Interviewer: The target is a U-box domain-containing protein 44-like from Pentapetalae, possibly just one domain: MELTDHNKESLFDGGVLAPLLHLFLHNDLQVKTVATKALRNLSSLKTNGLEMIRQRAVRPLLDLLFHHSIHTSSLWEDVAAIIMQLAASTISQDAQTPVLLLDSDDDVFNLFPLVSVTQPGVQQNIIQTFYVLCQSPSSSHIRTKLNQV

The starting design is a 94-residue minibinder: SDEIDEAFKKAKKKGDAELYDKLEKFYYKLEDNKEELEEEIEELEEKIEEEEKKGKNTKKLKKLKKKKKEKKEEADIILGAIENIKEAAILASN

Computed backbone of the complex, before any changes:
């Protein structure tokens, strides 16, 4: 009997994602930074990215991305990269079962100003996020919202 | 290792014990996943060697090499996460 990667137990079984997200709220910047790098590494694999979206990691990551406290650290770029990698994970989704990264108009409005920030790593990741989302059929509302800004 | 076990033990005493207990379990789950990937890579290496003895660059050989490359990339991703969580525990233990 051959097992496929799809049949394997998810790395996020057992509620492991919540502890990593909880470290984002840790007072120690060094702890936050290394925890965020773990998630950045894991989200670069599409199946992990899709599972992170399914387990509702997007909201706390967006909240962290928008929070002023990380804007002067490498943490900001790492969070932006995670968001871009999650968006990329959705690009090849079957039209019958689309995965939505952004389900709020407020998120589009809050993300859009980040395309013009001076930190090039953040800027580039957010631009790439919008580029990827605009190519997905499940993201037609994002294209509509961007025409309004 | 004894060093990472001690780091998690100290982190639980100084910080949120439930949090670091879950992170310790995740750390070992990542280690198990990495070990499984390494076994798969070794099996693929054996199959690749057998196919190369046939002397031609077959369609099967190309498929095996692609699969090995994908598994190595996955293993590198898991290793990076392992090192980051280890570092988080060490930082929290100090």
């Amino acid at each position: 009997m051959e097992l496929t990667d799809h049949n394997k137990e998810s790395l996020f079984d057992g509620g492991v994602l919540a502890p990593l997200l909880h470290l984002f709220l840790h007072n120690d910047l060094q702890v936050k930074t290394v925890a965020t790098k773990a998630l950045r590494n894991l989200s670069s694999l599409k199946t992990n990215g899709l599972e992170m979206i399914r387990q509702r990691a997007v909201r706390p990551l967006l909240d962290l991305l928008f929070h002023h406290s990380i804007h002067t650290s490498s943490l900001w770029e790492d969070v932006a990269a995670i968001i871009m990698q999650l968006a990329a994970s959705t690009i090849s989704q079957d039209a019958q079962t689309p995965v939505l990264l952004l389900d709020s108009d407020d998120d589009v409005f809050n993300l859009f100003p980040l395309v013009s920030v001076t930190q090039p790593g953040v800027q580039q990741n957010i631009i790439q996020t919008f580029y990827v989302l605009c190519q997905s059929p499940s993201s037609s509302h994002i294209r509509t919202k961007l025409n309004q800004v | 290792s004894d060093e990472i076990d001690e780091a998690f033990k100290k982190a639980k005493k100084k910080g949120d014990a439930e949090l670091y207990d879950k992170l310790e379990k995740f750390y070992y789950k990542l280690e198990d996943n990495k070990e499984e990937l390494e076994e798969e890579i070794e099996e693929l290496e054996e199959k690749i060697e057998e196919e190369e003895k046939k002397g031609k660059n077959t369609k099967k050989l190309k498929k095996l090499k692609k699969k090995k490359k994908e598994k190595k990339e996955e293993a590198d991703i898991i290793l990076g996460a392992i090192e980051n969580i280890k570092e988080a525990a060490i930082l929290a233990s100090n």

Where do they meet?

Designer: The binder's second and third helices cover a largely helical, nonpolar patch including target Leu11, Val16, Pro19, Leu20, Leu23, Val34, Ala38 and Leu42. All structures and binding outcomes here are computed, not measured.

Interviewer: In the binder's second helix, Leu23 touches target Leu20 and Leu23, and Leu30 touches target Leu11. In its third, Ile78 grazes target Leu11 and Leu42, and Ala92 grazes target Val31. Would you expect L23K, L30H, I78L and A92G to loosen the hold?

Designer: Yes, the predicted hold loosens greatly, with no reliable pose. Lysine among leucines may be costly, but four substitutions obscure the cause.

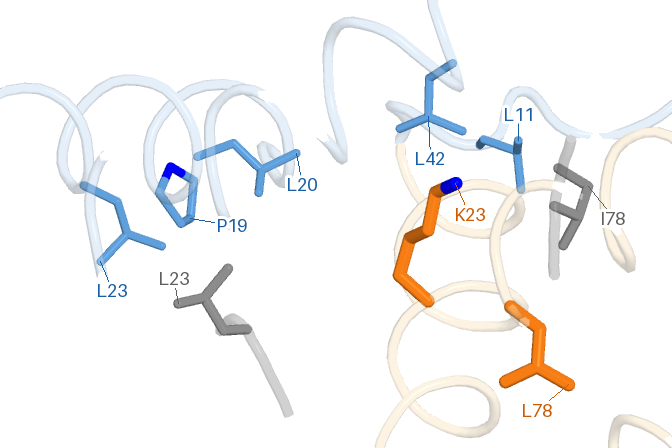
L23K and I78L overlaid on the earlier pose near target Leu11, Leu20 and Leu23, with old side chains gray, new ones orange and target residues blue. Only one of the repeated predictions is pictured each time, with dashes for its possible hydrogen bonds; a bond that most other predictions lack is treated as absent in the text.

Interviewer: Binder Leu19 meets target Pro19, His22 and Leu23; binder Asn33 meets target Leu11, and binder Glu87 target Val34. True or false: L19F, L23H, N33D and E87N barely change predicted binding.

Designer: False; it deteriorates sharply, and placement becomes uncertain. Histidine may suit the target's leucines poorly, though it isn't tested alone.

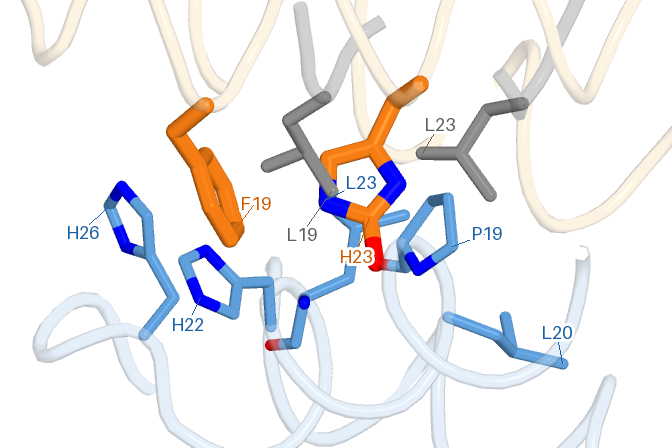
L19F and L23H near target Pro19, Leu20, His22 and Leu23.

Interviewer: Ile85, in the binder's third helix, rests on target Ala38. If we introduce I85W, should we expect improvement?

Designer: No, expect a large decline. Tryptophan reaches target Pro19, Leu20 and Leu23, but the binder shifts, trading several contacts for others. The ring is probably too bulky for the original fit.

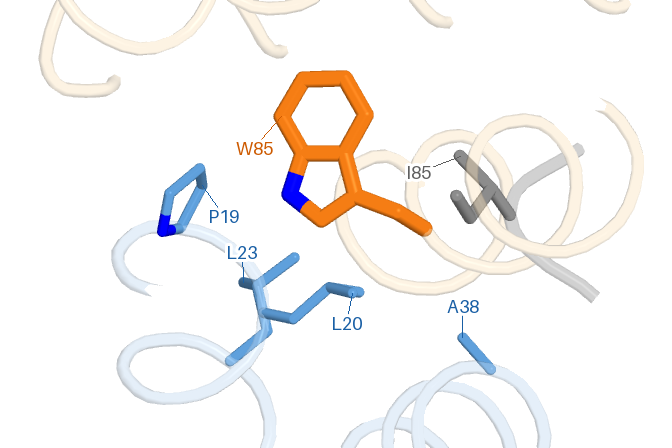
I85W with target Pro19, Leu20, Leu23 and Ala38.

Interviewer: Binder Glu74 and Ile77 both touch target Leu45, with Glu74 near the like-charged target Asp5. Would you expect L19W, L23F, E74F and I77H to weaken binding?

Designer: Yes, drastically in the prediction, which finds no dependable arrangement. Four new rings may crowd the interface, outweighing any relief of charge repulsion.

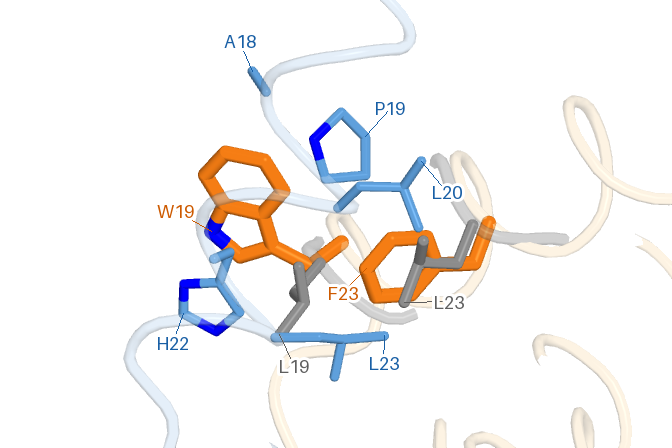
L19W and L23F beside target Pro19, Leu20, His22 and Leu23.

Interviewer: Binder Lys22 touches target Pro19; binder Phe26 covers target Leu11, Val16, Leu20 and Leu42; binder Leu91 meets target Gln30. True or false: K22E, F26L, E87K and L91A make little difference.

Designer: False; predicted binding falls steeply. With two charges reversed, two side chains trimmed and no trustworthy pose, the cause is unclear.

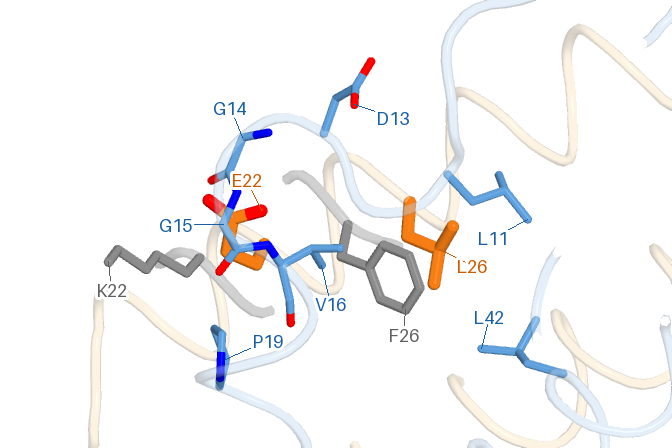
F26L and K22E overlaid on the earlier pose near target Leu11, Val16 and Pro19.

Interviewer: If we introduce only F26Y against that nonpolar cluster, should the binder improve?

Designer: No, expect a severe decline and no settled pose. Perhaps the added hydroxyl lacks room or a hydrogen-bond partner.

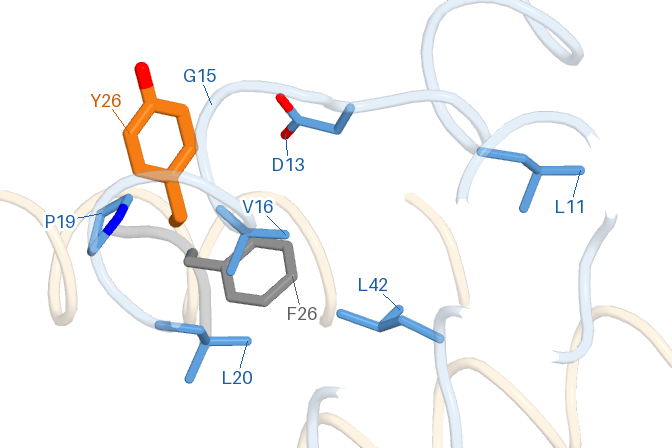
F26Y with target Leu11, Val16, Leu20 and Leu42.

Interviewer: Ala81, in the binder's third helix, lies against target Leu42. Would you expect A81T to loosen the hold?

Designer: Yes, the modelled hold is weaker. Threonine still touches that leucine, but the pose moves, suggesting little room for a branched side chain.

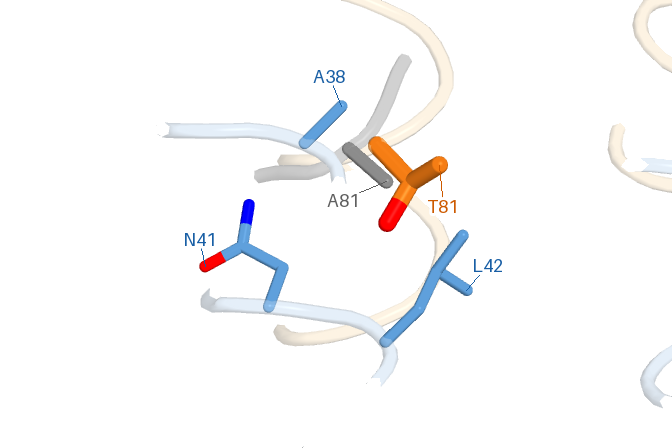
A81T beside target Ala38, Asn41 and Leu42.

Interviewer: Binder Ala88 touches target Val34. True or false: F26V, A81L, A88G and L91H leave predicted binding much like the baseline's.

Designer: False; it is far poorer, without a credible pose. Leucine could crowd position 81 and glycine could destabilize the helix, but neither is isolated.

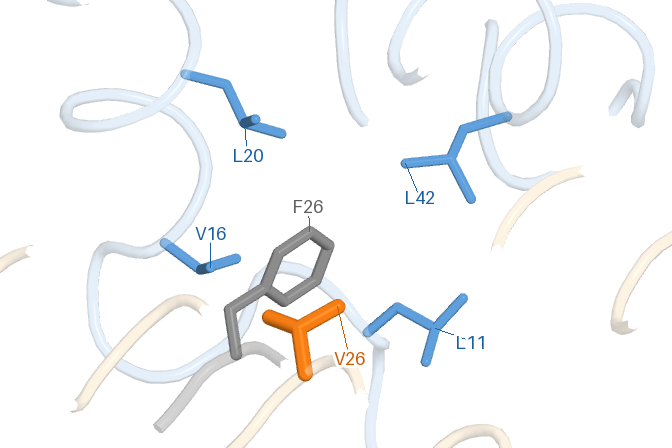
F26V overlaid on the earlier pose near target Leu11, Val16, Leu20 and Leu42.

Interviewer: If we introduce L23I, N33L, A81W and A92F, facing target Leu20, Leu11, Leu42 and Val31 respectively, should we expect improvement?

Designer: No, expect a major decline, with placement unresolved. Tryptophan at 81 is one suspect, since even threonine shifts the binder.

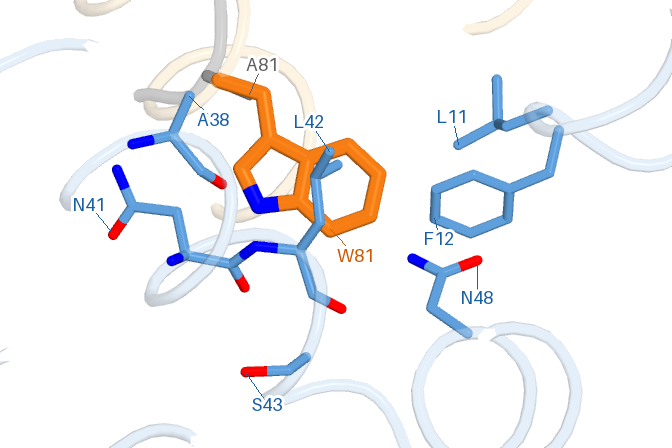
A81W overlaid on the earlier pose near target Ala38, Asn41 and Leu42.

Interviewer: Would you expect L91K, where the binder's third helix meets target Gln30, to loosen the hold?

Designer: Yes, the predicted loss is large, and no convincing pose emerges. Target Val31 and Val34 lie nearby and probably prefer leucine to a charge.

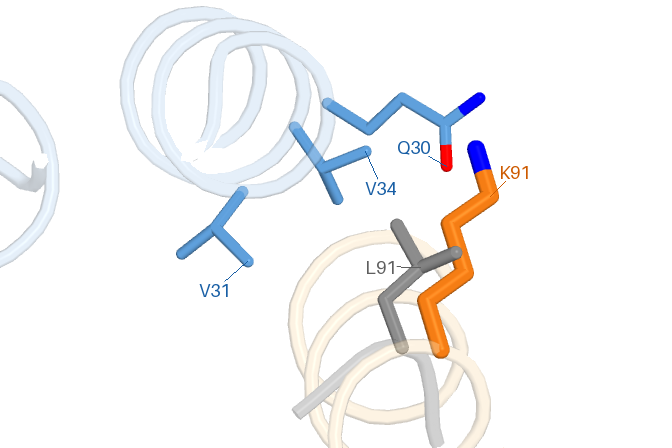
L91K with target Gln30, Val31 and Val34.

Interviewer: Binder Lys67 only brushes target Glu2. True or false: K67E, with L23E, L30M and A81F on the nonpolar patch, hardly matters.

Designer: False; computed binding deteriorates badly and the pose is uncertain. Burying glutamate or crowding position 81 could each contribute.

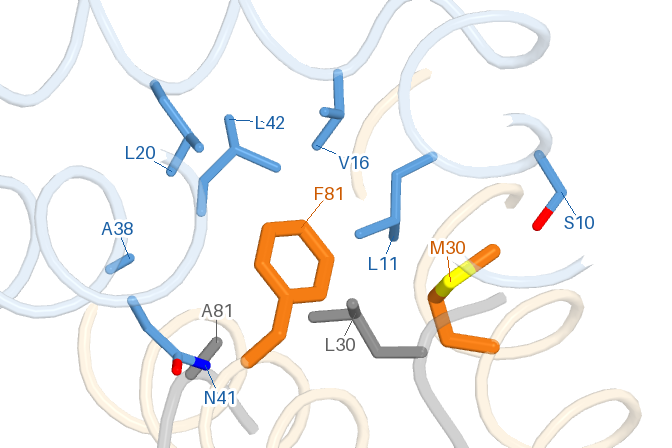
A81F and L30M near target Leu11, Ala38 and Leu42.

Interviewer: Binder Lys29 hydrogen-bonds to the backbone of target Ser10 and Asp13, while binder Gly80 skims target Asn41. Should K29F, N33W, G80T and A81S improve things?

Designer: No, expect much weaker binding and no clear placement. Phenylalanine cannot make lysine's hydrogen bonds, though the other substitutions may matter too.

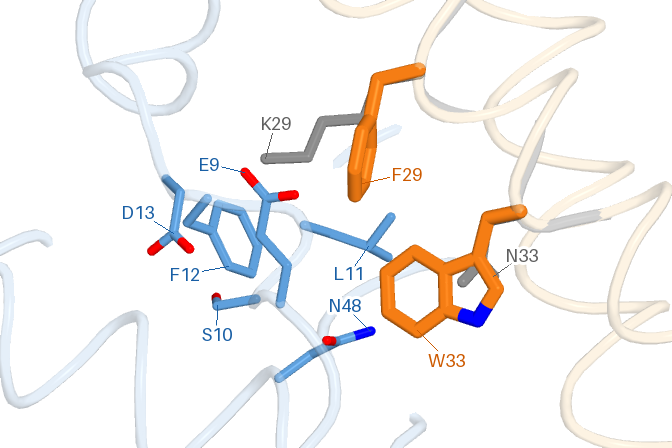
K29F and N33W overlaid on the earlier pose near target Ser10, Leu11 and Asp13.

Interviewer: Binder Tyr20 leans on target Leu23. Would you expect Y20P to loosen the hold?

Designer: Yes, the model loosens it greatly and cannot place the binder reliably. Proline removes the aromatic ring and probably distorts the second helix.

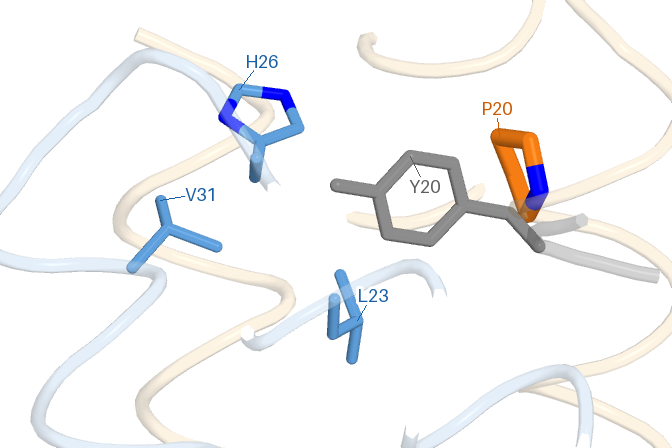
Y20P near target Leu23, His26 and Val31.

Interviewer: Ala92, near the binder's C-terminus, scarcely reaches target Val31. True or false: A92L changes predicted binding very little.

Designer: False; it improves greatly. Leucine nestles against target Leu23 and Val31, probably filling nonpolar space that alanine leaves empty. Binder Asn84 gains hydrogen bonds to target Asn41 and the Ala38 backbone, while binder Leu19 loses target Leu23. This mutant becomes the baseline.

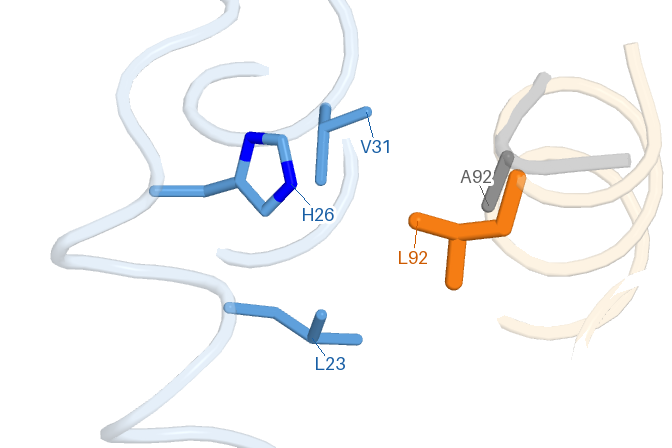
A92L near target Leu23, His26 and Val31.

Interviewer: Binder Phe26 now also touches target Phe12, and binder Asn84 lies against target Lys37 and Ala38. If we add Y20F, F26H, I78L and N84Q, should we expect improvement?

Designer: No, expect a large decline. Histidine hydrogen-bonds to target Asp13 but leaves the leucines, and glutamine loses the bond to target Asn41. Binder Phe20 hardly reaches target Leu23, and binder Leu92 loses it. These losses may add up.

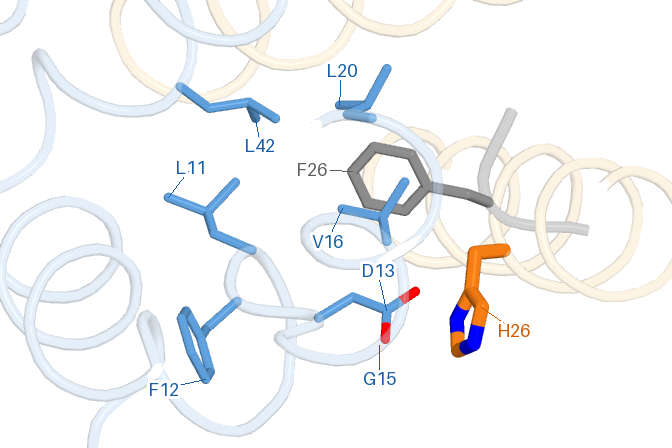
F26H with target Leu11, Asp13, Gly15 and Val16.

Interviewer: Binder Leu19 retains target Pro19 and His22, binder Glu40 grazes target Leu3, and binder Lys71 now has no steady partner. Would you expect L19V, F26G, E40D and K71Y to loosen the hold?

Designer: No, the predicted hold tightens. Valine and aspartate keep their predecessors' contacts, while tyrosine hydrogen-bonds to the backbone of target Thr4. Glycine merely brushes target Gly14 and Val16, but binder Leu23 gains target Leu20 and binder Lys29 gains target Gly14. Removing the ring may let the helix settle differently, though no substitution can be credited individually. All four join the baseline.

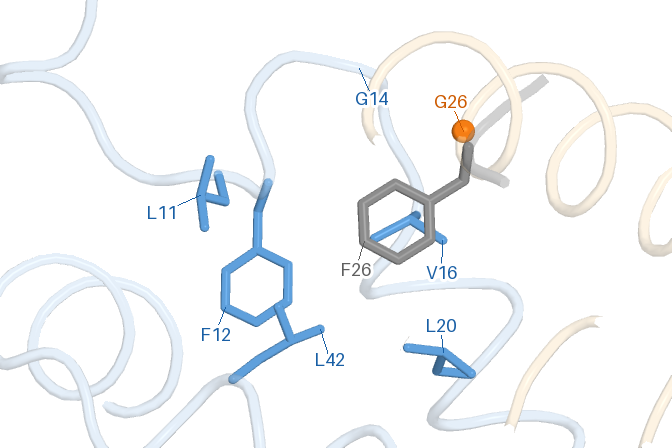
F26G near target Leu11, Gly14, Val16 and Leu20.

Interviewer: Glu36, in the binder's second helix, has no stable target contact. True or false: E36I changes predicted binding very little.

Designer: True. Isoleucine only skims target Thr4 and His6, probably too peripheral to help. Binder Ile85 loses target Leu20, and binder Leu91 loses target Val34. The baseline stays.

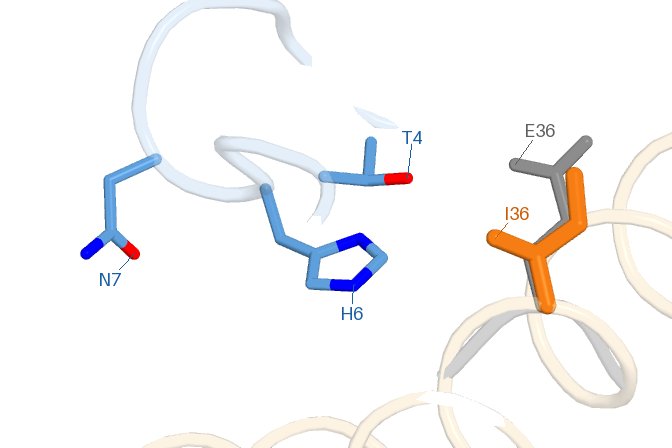
E36I near target Thr4, His6 and Asn7.

Interviewer: Which design comes out best?

Designer: The one carrying A92L, L19V, F26G, E40D and K71Y, with a confidently modelled interface and far better predicted binding than the start: SDEIDEAFKKAKKKGDAEVYDKLEKGYYKLEDNKEELEEDIEELEEKIEEEEKKGKNTKKLKKLKKKKKEYKEEADIILGAIENIKEAAILLSN

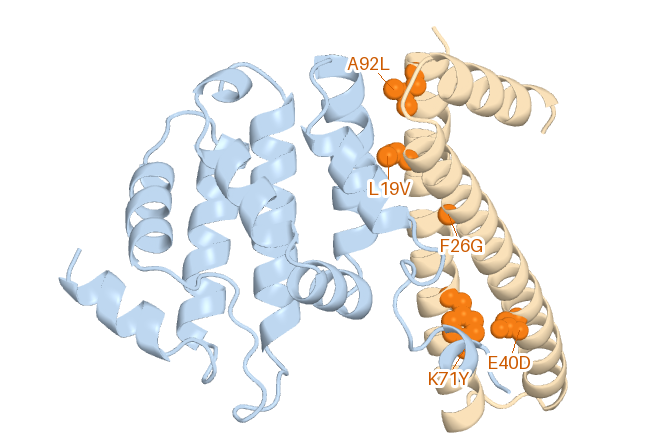
The final complex, target pale blue and binder pale orange, with changed side chains as orange spheres.

Interviewer: What does this target want from a binder?

Designer: The predictions favor medium-sized nonpolar side chains. Binder Leu92, the only substitution that helps when tested alone, covers target Leu23 and Val31; binder Leu91 covers target Gln30, Val31 and Val34. Binder Ile85 and Leu23 meet target Leu20, binder Val19 and Tyr20 flank target Pro19 and Leu23, and little binder Ala81 fits against target Leu42.

At the edge, binder Tyr71 offers a hydrogen bond to the target backbone. Position 26 needs no ring, at least alongside the other final substitutions. The predictions argue against bulk at 81 or 85, lysine at 91, tyrosine at 26 and proline at 20, and less directly against polar side chains at 23.